A site made largely of loops poses an awkward chemical problem: a binder has to cover scattered nonpolar side chains without stranding the backbone groups and charges between them. This one, on a CENP-V/GFA domain-containing protein from Calocera cornea HHB12733, mixed leucines and prolines with polar residues.

Target sequence: MSLLPPATPTSGQPEAEAELLEPAPLFTGACLCRAVRFALLAPPERVGNCYCPDCQKNAGGPGQTYAICPNTSMRITDPQSLSRVYVVLKTGSGKSKEKHFCAGCGCTLWTVVATRPGARVVRVGLIDGGLQRLLPQVELFTSRRPGWIPPVPGADQWESAPPAPD

Starting minibinder, 63 residues: MKKYKVSDEELKDLILALRLFWKVIREMVDNGFKFDFEKFVLAYKISQEMREIIKEIIEQKSQ

Predicted complex (target, then binder):
């Protein structure tokens, strides 16, 4: 009894076979107005909650649930060129970071940070079904977590950030 | 030099097996099962190693 799908019609033709080796996206997502869309072609390297002051302000809430996604695993579609960048200078750390957001709806998309070259820190709330499927493995800056929010069970708890290169 | 002795039919079966593996992984994600995230990443990485071997076989056959 075969569980395999029907065979591909041609064999020994490298171009057709190579195209079959491209995996379908694991996740898709979009900003609030859906003008900026993206696909994740691989699992995020890490999923966490961050309660630092910047994340609380950016979310307008207790913190942000983030997914670290290598650039090579992301496919972004922005036909109206609505993605914009706000640069946050971090004088204490000596490193800046970029907040990317949609100019059409204001939605925060991801952050690009110098300590994670070649990756985007994507907001999990933008991922379709992401908050149900991508559970936080770690929580950062837990000293700032509002007292009415319990810790995520099973997630590592850090009162600040772990040592670099986190 | 031929590192692999894989027929065209065997290559087709290997590609289909990899695609079935990816389909199973996707169905687990899409159906909202809670995953052990580390094991999910491991399974995906294994599939990428399978993909690279299959690519080598395809490149060898195109010589």
């Amino acid at each position: 009894m075969s569980l395999l799908p029907p065979a591909t019609p041609t064999s020994g033709q490298p171009e057709a076979e190579a195209e079959l080796l491209e995996p379908a996206p694991l996740f898709t997502g979009a900003c609030l107005c859906r003008a900026v869309r993206f696909a994740l072609l691989a699992p995020p390297e890490r999923v966490g909650n961050c309660y630092c002051p910047d994340c609380q302000k950016n979310a307008g809430g207790p913190g942000q649930t983030y997914a670290i996604c290598p650039n090579t695993s992301m496919r972004i579609t922005d036909p109206q060129s609505l993605s914009r960048v706000y640069v946050v200078l971090k004088t204490g750390s000596g490193k800046s970071k970029e907040k990317h957001f949609c100019a059409g709806c204001g939605c925060t998309l991801w952050t690009v940070v110098a300590t994670r070259p070649g990756a985007r820190v994507v907001r999990v709330g933008l991922i379709d079904g992401g908050l149900q499927r991508l559970l936080p493995q770690v929580e950062l800056f837990t000293s700032r977590r509002p007292g009415w929010i319990p810790p995520v069970p099973g997630a590592d708890q850090w009162e600040s950030a772990p040592p670099a290169p986190d | 030099m031929k590192k692999y002795k894989v027929s065209d039919e065997e290559l087709k079966d290997l590609i289909l097996a990899l695609r079935l593996f990816w389909k199973v992984i996707r169905e687990m994600v899409d159906n909202g099962f809670k995953f052990d995230f580390e094991k999910f990443v491991l399974a995906y990485k294994i599939s990428q190693e399978m993909r690279e071997i299959i690519k080598e076989i395809i490149e060898q056959k195109s010589q």

All structures and binding outcomes here were computed, not measured. Each variant was built on, and compared with, the best design so far, called the reference. The first reference was the starting design, which could not be placed reliably on the target.

Predicted affinity for the Asp30Asn/Phe37Glu/Tyr44Phe variant went down. It removed a charge from the binder's first helix, while the second helix gained a charge and lost a hydroxyl. Neither design had a dependable binding mode, so contacts could not explain the decline.

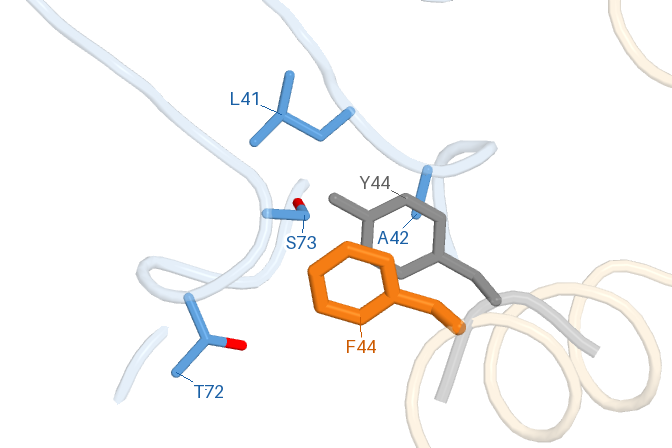
Tyr44Phe near target Leu41, Ala42, Thr72 and Ser73, with the old binder laid onto the new pose (old side chain gray, new orange, target blue). In every panel, a dashed line is a polar contact in that particular model; a bond that most other predictions lack is treated as absent in the text.

Phe37Gln/Ile54Leu had essentially no effect on predicted binding. In the second helix, a ring became an amide and an aliphatic side chain changed shape, but the binder's placement remained uncertain.

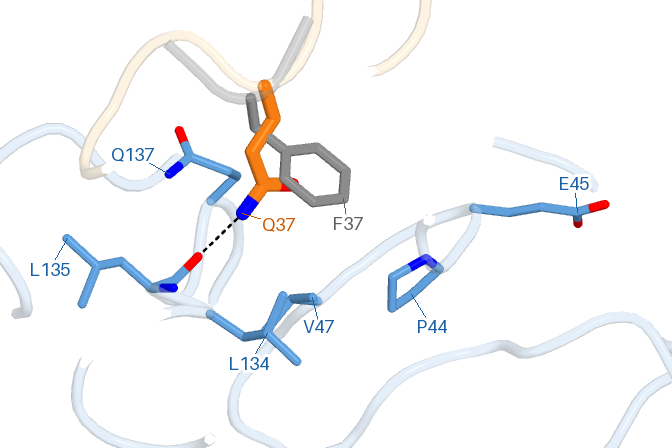
Phe37Gln with target Pro44, Leu134, Leu135 and Gln137.

For Phe40Arg, computed binding was weaker. Putting a charge in place of this second-helix ring may have cost useful nonpolar surface, although there was no trustworthy pose to confirm it.

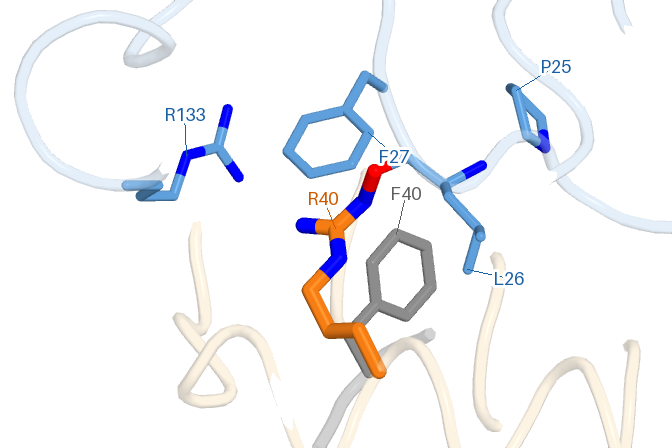
Phe40Arg near target Pro25, Leu26, Phe27 and Arg133, with the old binder laid onto the new pose.

With Arg19Lys/Val29Ala, the modeled complex seemed more tightly bound, and this became the reference. A credible pose emerged, in which binder Lys19 formed a salt bridge with target Glu19. Farther along the first helix, Ala29 rested against target Leu26 and Phe27 and hydrogen-bonded through its backbone to target Arg133. The smaller side chain may have let the helix approach, but neither substitution was tested alone.

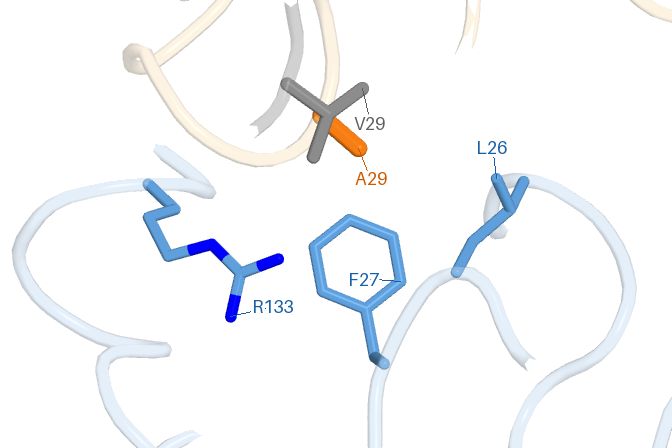
Val29Ala with target Leu26, Phe27 and Arg133.

Modeling of Lys19Arg/Ala29Val/Tyr44Pro indicated severely impaired binding, with no reliable pose. Besides undoing the previous pair, it removed binder Tyr44, which had lain against target Leu26, Leu41, Ala42 and Pro43 and hydrogen-bonded to the Leu41 backbone. Proline could also have distorted the second helix, though the reversions alone might account for the loss.

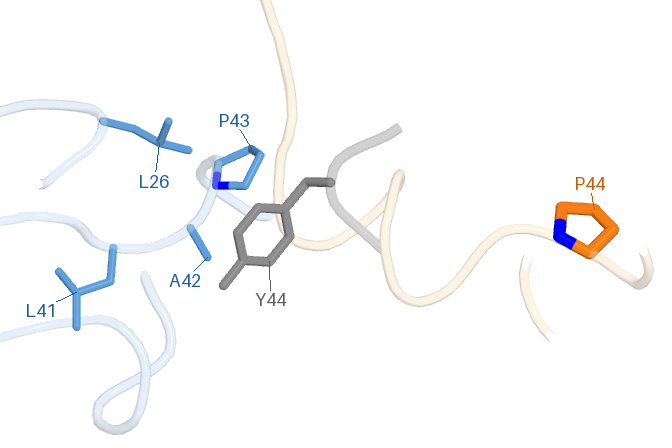
Tyr44Pro near target Leu26, Leu41, Ala42 and Pro43, with the variant laid onto the earlier pose.

Predicted affinity for the Phe37Tyr variant went up, and the substitution was carried forward. This second-helix ring kept its contacts with target Pro44 and Gln137 and added a hydrogen bond to the Pro44 backbone. The new hydroxyl probably satisfied an exposed loop carbonyl at no cost to packing.

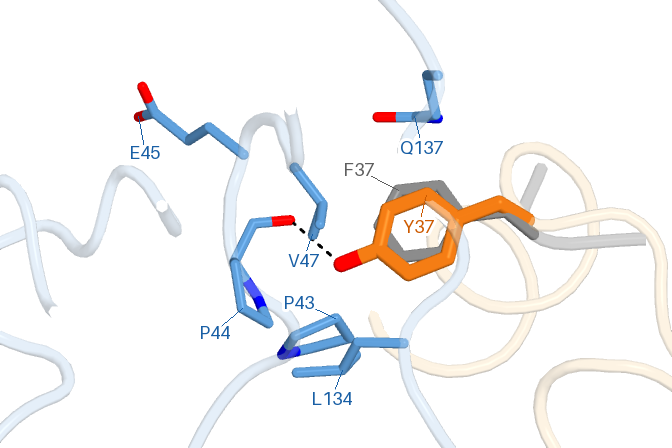
Phe37Tyr with target Pro43, Pro44 and Gln137.

Phe40Ile was predicted to be unfavorable. Binder Phe40 had covered target Leu26, Phe27 and Pro43, whereas isoleucine only grazed Pro43. The pose shifted: binder Phe33 moved from target Leu135 to Phe27 and Pro43, and binder Ala29 lost its Phe27 contact and its bond to Arg133. The shorter, branched side chain apparently could not span this nonpolar patch.

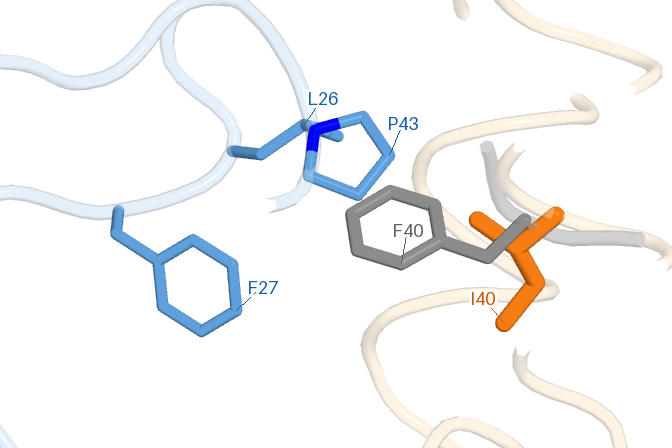
Phe40Ile with target Leu26, Phe27 and Pro43.

For Lys12Met/Leu18Trp, computed binding was about the same, so the reference stood. In the first helix, Lys12 had lacked a steady partner and Leu18 had only brushed target Leu20. Now Met12 reached target Ser11 and Leu20, and Trp18 lay against target Leu21 and Pro23. The binder shifted, however, and its Ala29 lost target Leu26 while its Tyr44 lost the bond to target Leu41, perhaps canceling the gains.

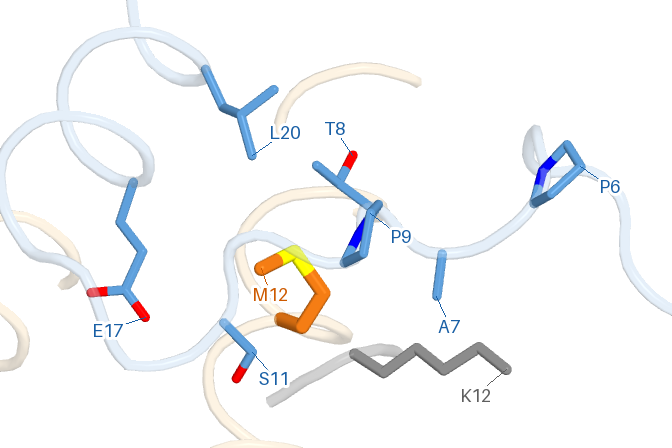
Lys12Met with target Pro9, Ser11, Glu17 and Leu20.

With Ala29Glu/Ile54Thr, the modeled complex seemed far more loosely bound and lost its defined pose. Binder Ala29 had sat against target Leu26 and Phe27, and binder Ile54 against target Leu20. Both substitutions brought polar groups to nonpolar contacts, and either could have been responsible.

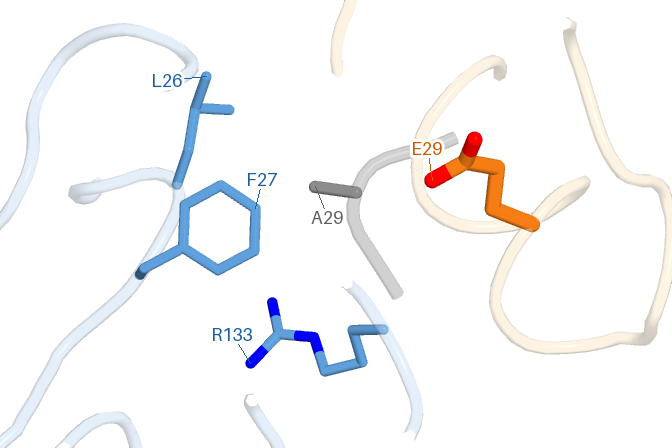
Ala29Glu near target Leu26, Phe27 and Arg133, with the variant laid onto the earlier pose.

Modeling of Tyr37Glu/Ile54Thr indicated greatly impaired binding, again without a credible placement. Glutamate could neither replace the ring against target Pro44 and Gln137 nor donate a hydrogen bond to the Pro44 backbone. Ile54Thr, shared with the previous variant, was also suspect, but was never isolated.

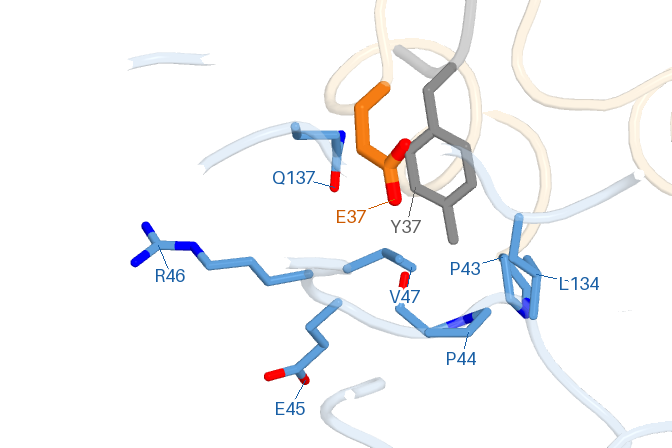
Tyr37Glu with target Pro44, Glu45, Arg46 and Gln137.

Predicted affinity for the Lys12Met/Leu18Trp/Lys19Arg variant went up, making it the reference. Binder Met12 met target Ser11, and Trp18 again covered target Leu21 and Pro23. Binder residue 19 traded its salt bridge with target Glu19 for contact with Leu20 and a hydrogen bond to that residue's backbone. As with Lys12Met/Leu18Trp, the pose shifted, bringing binder Ile15 onto target Leu20 and Leu21 and letting binder Trp22 bond to the target Ala24 backbone. Only Lys19Arg separated this design from that neutral variant, so arginine made the difference in this setting.

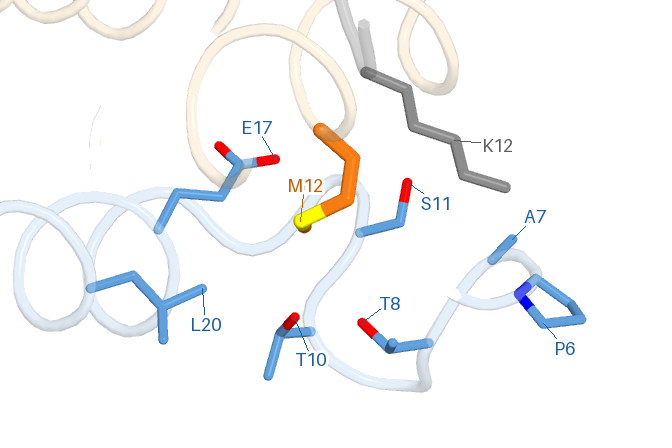
Lys12Met with target Thr10, Ser11, Glu17 and Leu20.

Leu16Ala/Asp30Glu/Val41Gly was unfavorable in the prediction. Trimming binder Leu16 and Val41 removed their respective contacts with target Leu4 and Pro43. Binder Asp30 had formed a salt bridge with target Arg133, whereas Glu30 bonded to it through the binder backbone. Any of these changes, or glycine's tendency to loosen a helix, could have mattered.

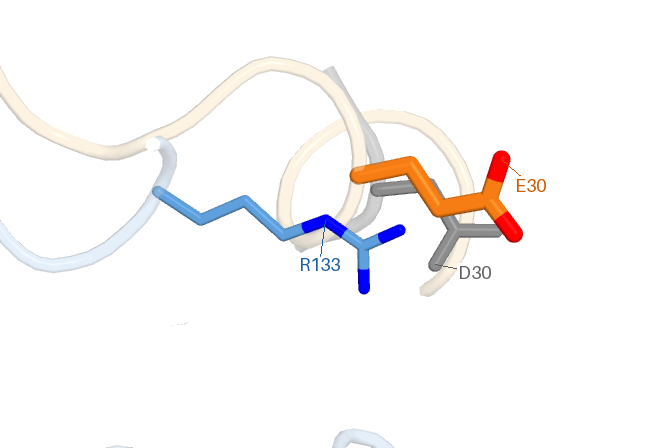
Asp30Glu with target Arg133.

For Lys55Glu/Ile58Val, computed binding was weaker. Binder residue 55, late in the second helix, only skimmed target Leu21 with either charge. Ile58 had nestled against target Pro14 and Glu17, while valine scarcely reached Glu17 and Leu21. Binder Ser62 also lost Pro14, and binder Arg51 lost its bond to the Leu21 backbone. Looser packing was a plausible cause, though the charge reversal may have contributed.

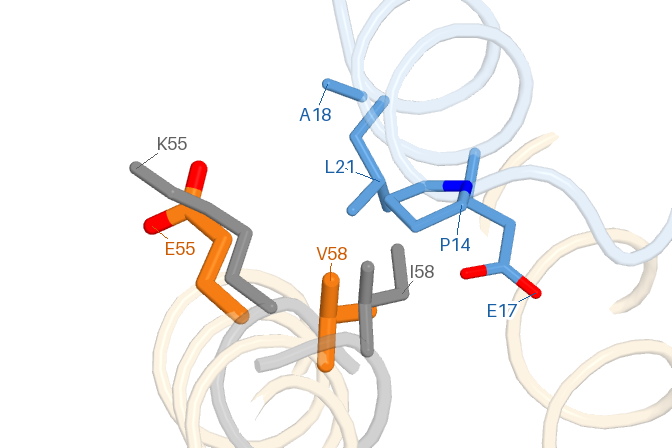
Ile58Val and Lys55Glu with target Pro14, Glu17, Ala18 and Leu21.

With Ala17Val/Ala29Glu, the modeled complex seemed more loosely bound. Binder residue 17 had no stable contact before or after. Glu29 gave up alanine's fit against target Leu26 and Phe27 for a salt bridge with target Arg133, and the pose moved, costing binder Met12 and Ile15 contacts. The ion pair apparently did not repay the lost packing.

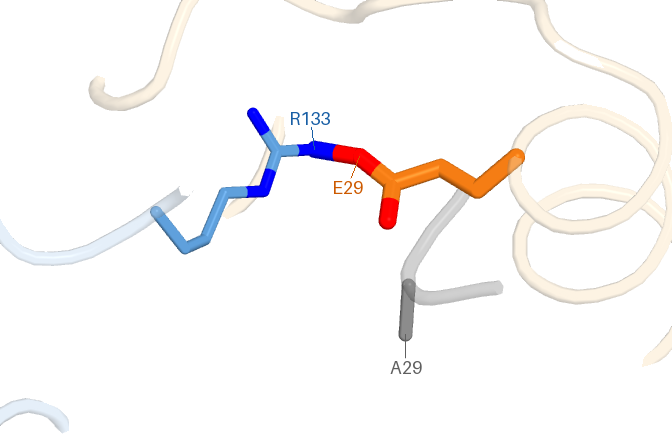
Ala29Glu near target Arg133, with the old binder laid onto the new pose.

Modeling of Asp13Glu/Arg26Asn/Arg51Tyr indicated impaired binding. Binder residue 13 lost only a marginal contact with target Leu4. Binder Arg26 had leaned on target Ala24 and bonded to the Pro25 backbone, while asparagine just brushed that loop. Binder Tyr51 stayed against target Leu21 but lacked arginine's hydrogen bond to its backbone. Binder Tyr37 and Ile58 also lost contacts, leaving no single clear cause.

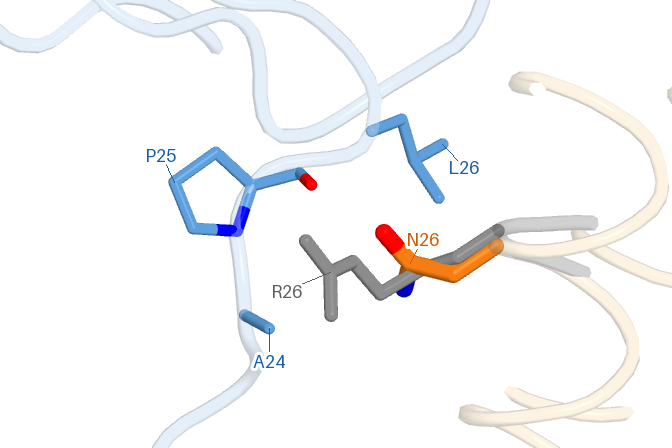
Arg26Asn with target Ala24, Pro25 and Leu26.

Predicted affinity for the Ile54Leu variant stayed about the same, and isoleucine was retained. Both isomers lay against target Leu21, suggesting that nonpolar character mattered more here than branching. Binder Ala29 and Phe40 lost touch with target Leu26 without an evident penalty.

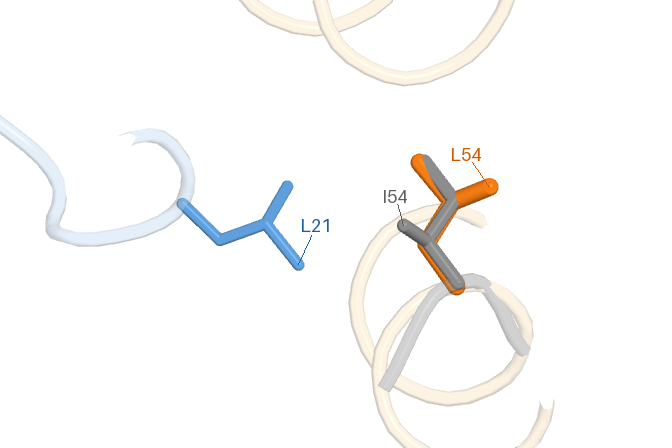
Ile54Leu with target Leu21.

Arg26Gln/Phe33Pro was predicted to be favorable and became the reference. Binder Gln26 gave up the bond to the target Pro25 backbone and made only glancing contacts. In the loop between the binder's helices, Phe33 had been left without a steady partner, whereas Pro33 settled against target Gln132, Arg133 and Leu135. A compact ring that also stiffened the loop could explain the gain, but the two substitutions were not separated.

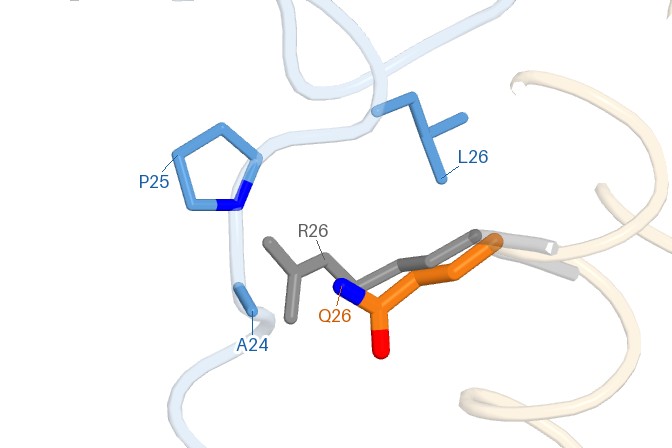
Arg26Gln with target Ala24, Pro25 and Leu26.

For Trp22His/Ile25Val, computed binding was weaker. In the first helix, Trp22 had spanned target Pro23 and Leu26 while hydrogen-bonding to the Ala24 backbone; histidine kept only Pro23. Binder residue 25 touched target Leu26 in either form. Loss of the large indole seemed the likelier cause, though valine could have played a part.

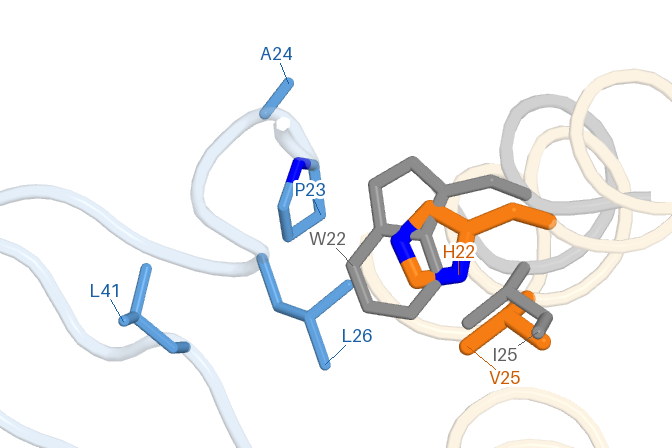
Trp22His and Ile25Val with target Pro23, Ala24, Leu26 and Leu41.

The best design overall was the Arg26Gln/Phe33Pro variant, which differed from the start by Lys12Met/Leu18Trp/Arg26Gln/Val29Ala/Phe33Pro/Phe37Tyr, residue 19 having returned to arginine. It had a confidently modeled interface and far better predicted binding than the starting design.

Final sequence: MKKYKVSDEELMDLILAWRLFWKVIQEMADNGPKFDYEKFVLAYKISQEMREIIKEIIEQKSQ

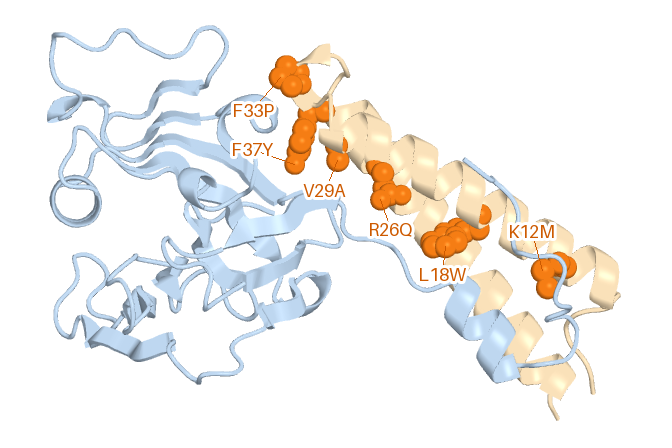
The whole final complex, with the target pale blue, the binder pale orange and side chains that differ from the start as orange spheres.

Taken together, the predictions favored nonpolar cover along the target's Leu20 to Phe27 stretch and around its Pro43, supported by hydrogen bonds to its backbone. On the binder's first helix, that meant Ile15, Trp18, Trp22 and Ile25 for packing, a small alanine at 29, and Asp30 paired with target Arg133. Arginine was preferred to lysine at 19 when Met12 and Trp18 were present. The loop was favored with Pro33, in company with Gln26. On the second helix, the predictions favored a hydrogen-bonding tyrosine at 37, a full phenyl ring at 40 and isoleucine or leucine at 54, with Val41, Tyr44, Arg51 and Ile58 retained.

They disfavored variants that shrank the packing side chains, put glutamate at 29 or 37 or threonine at 54, or introduced proline or glycine into the second helix, although most of that evidence came from combined substitutions. Added contacts, including a salt bridge, did not reliably improve predicted binding when others were lost in exchange.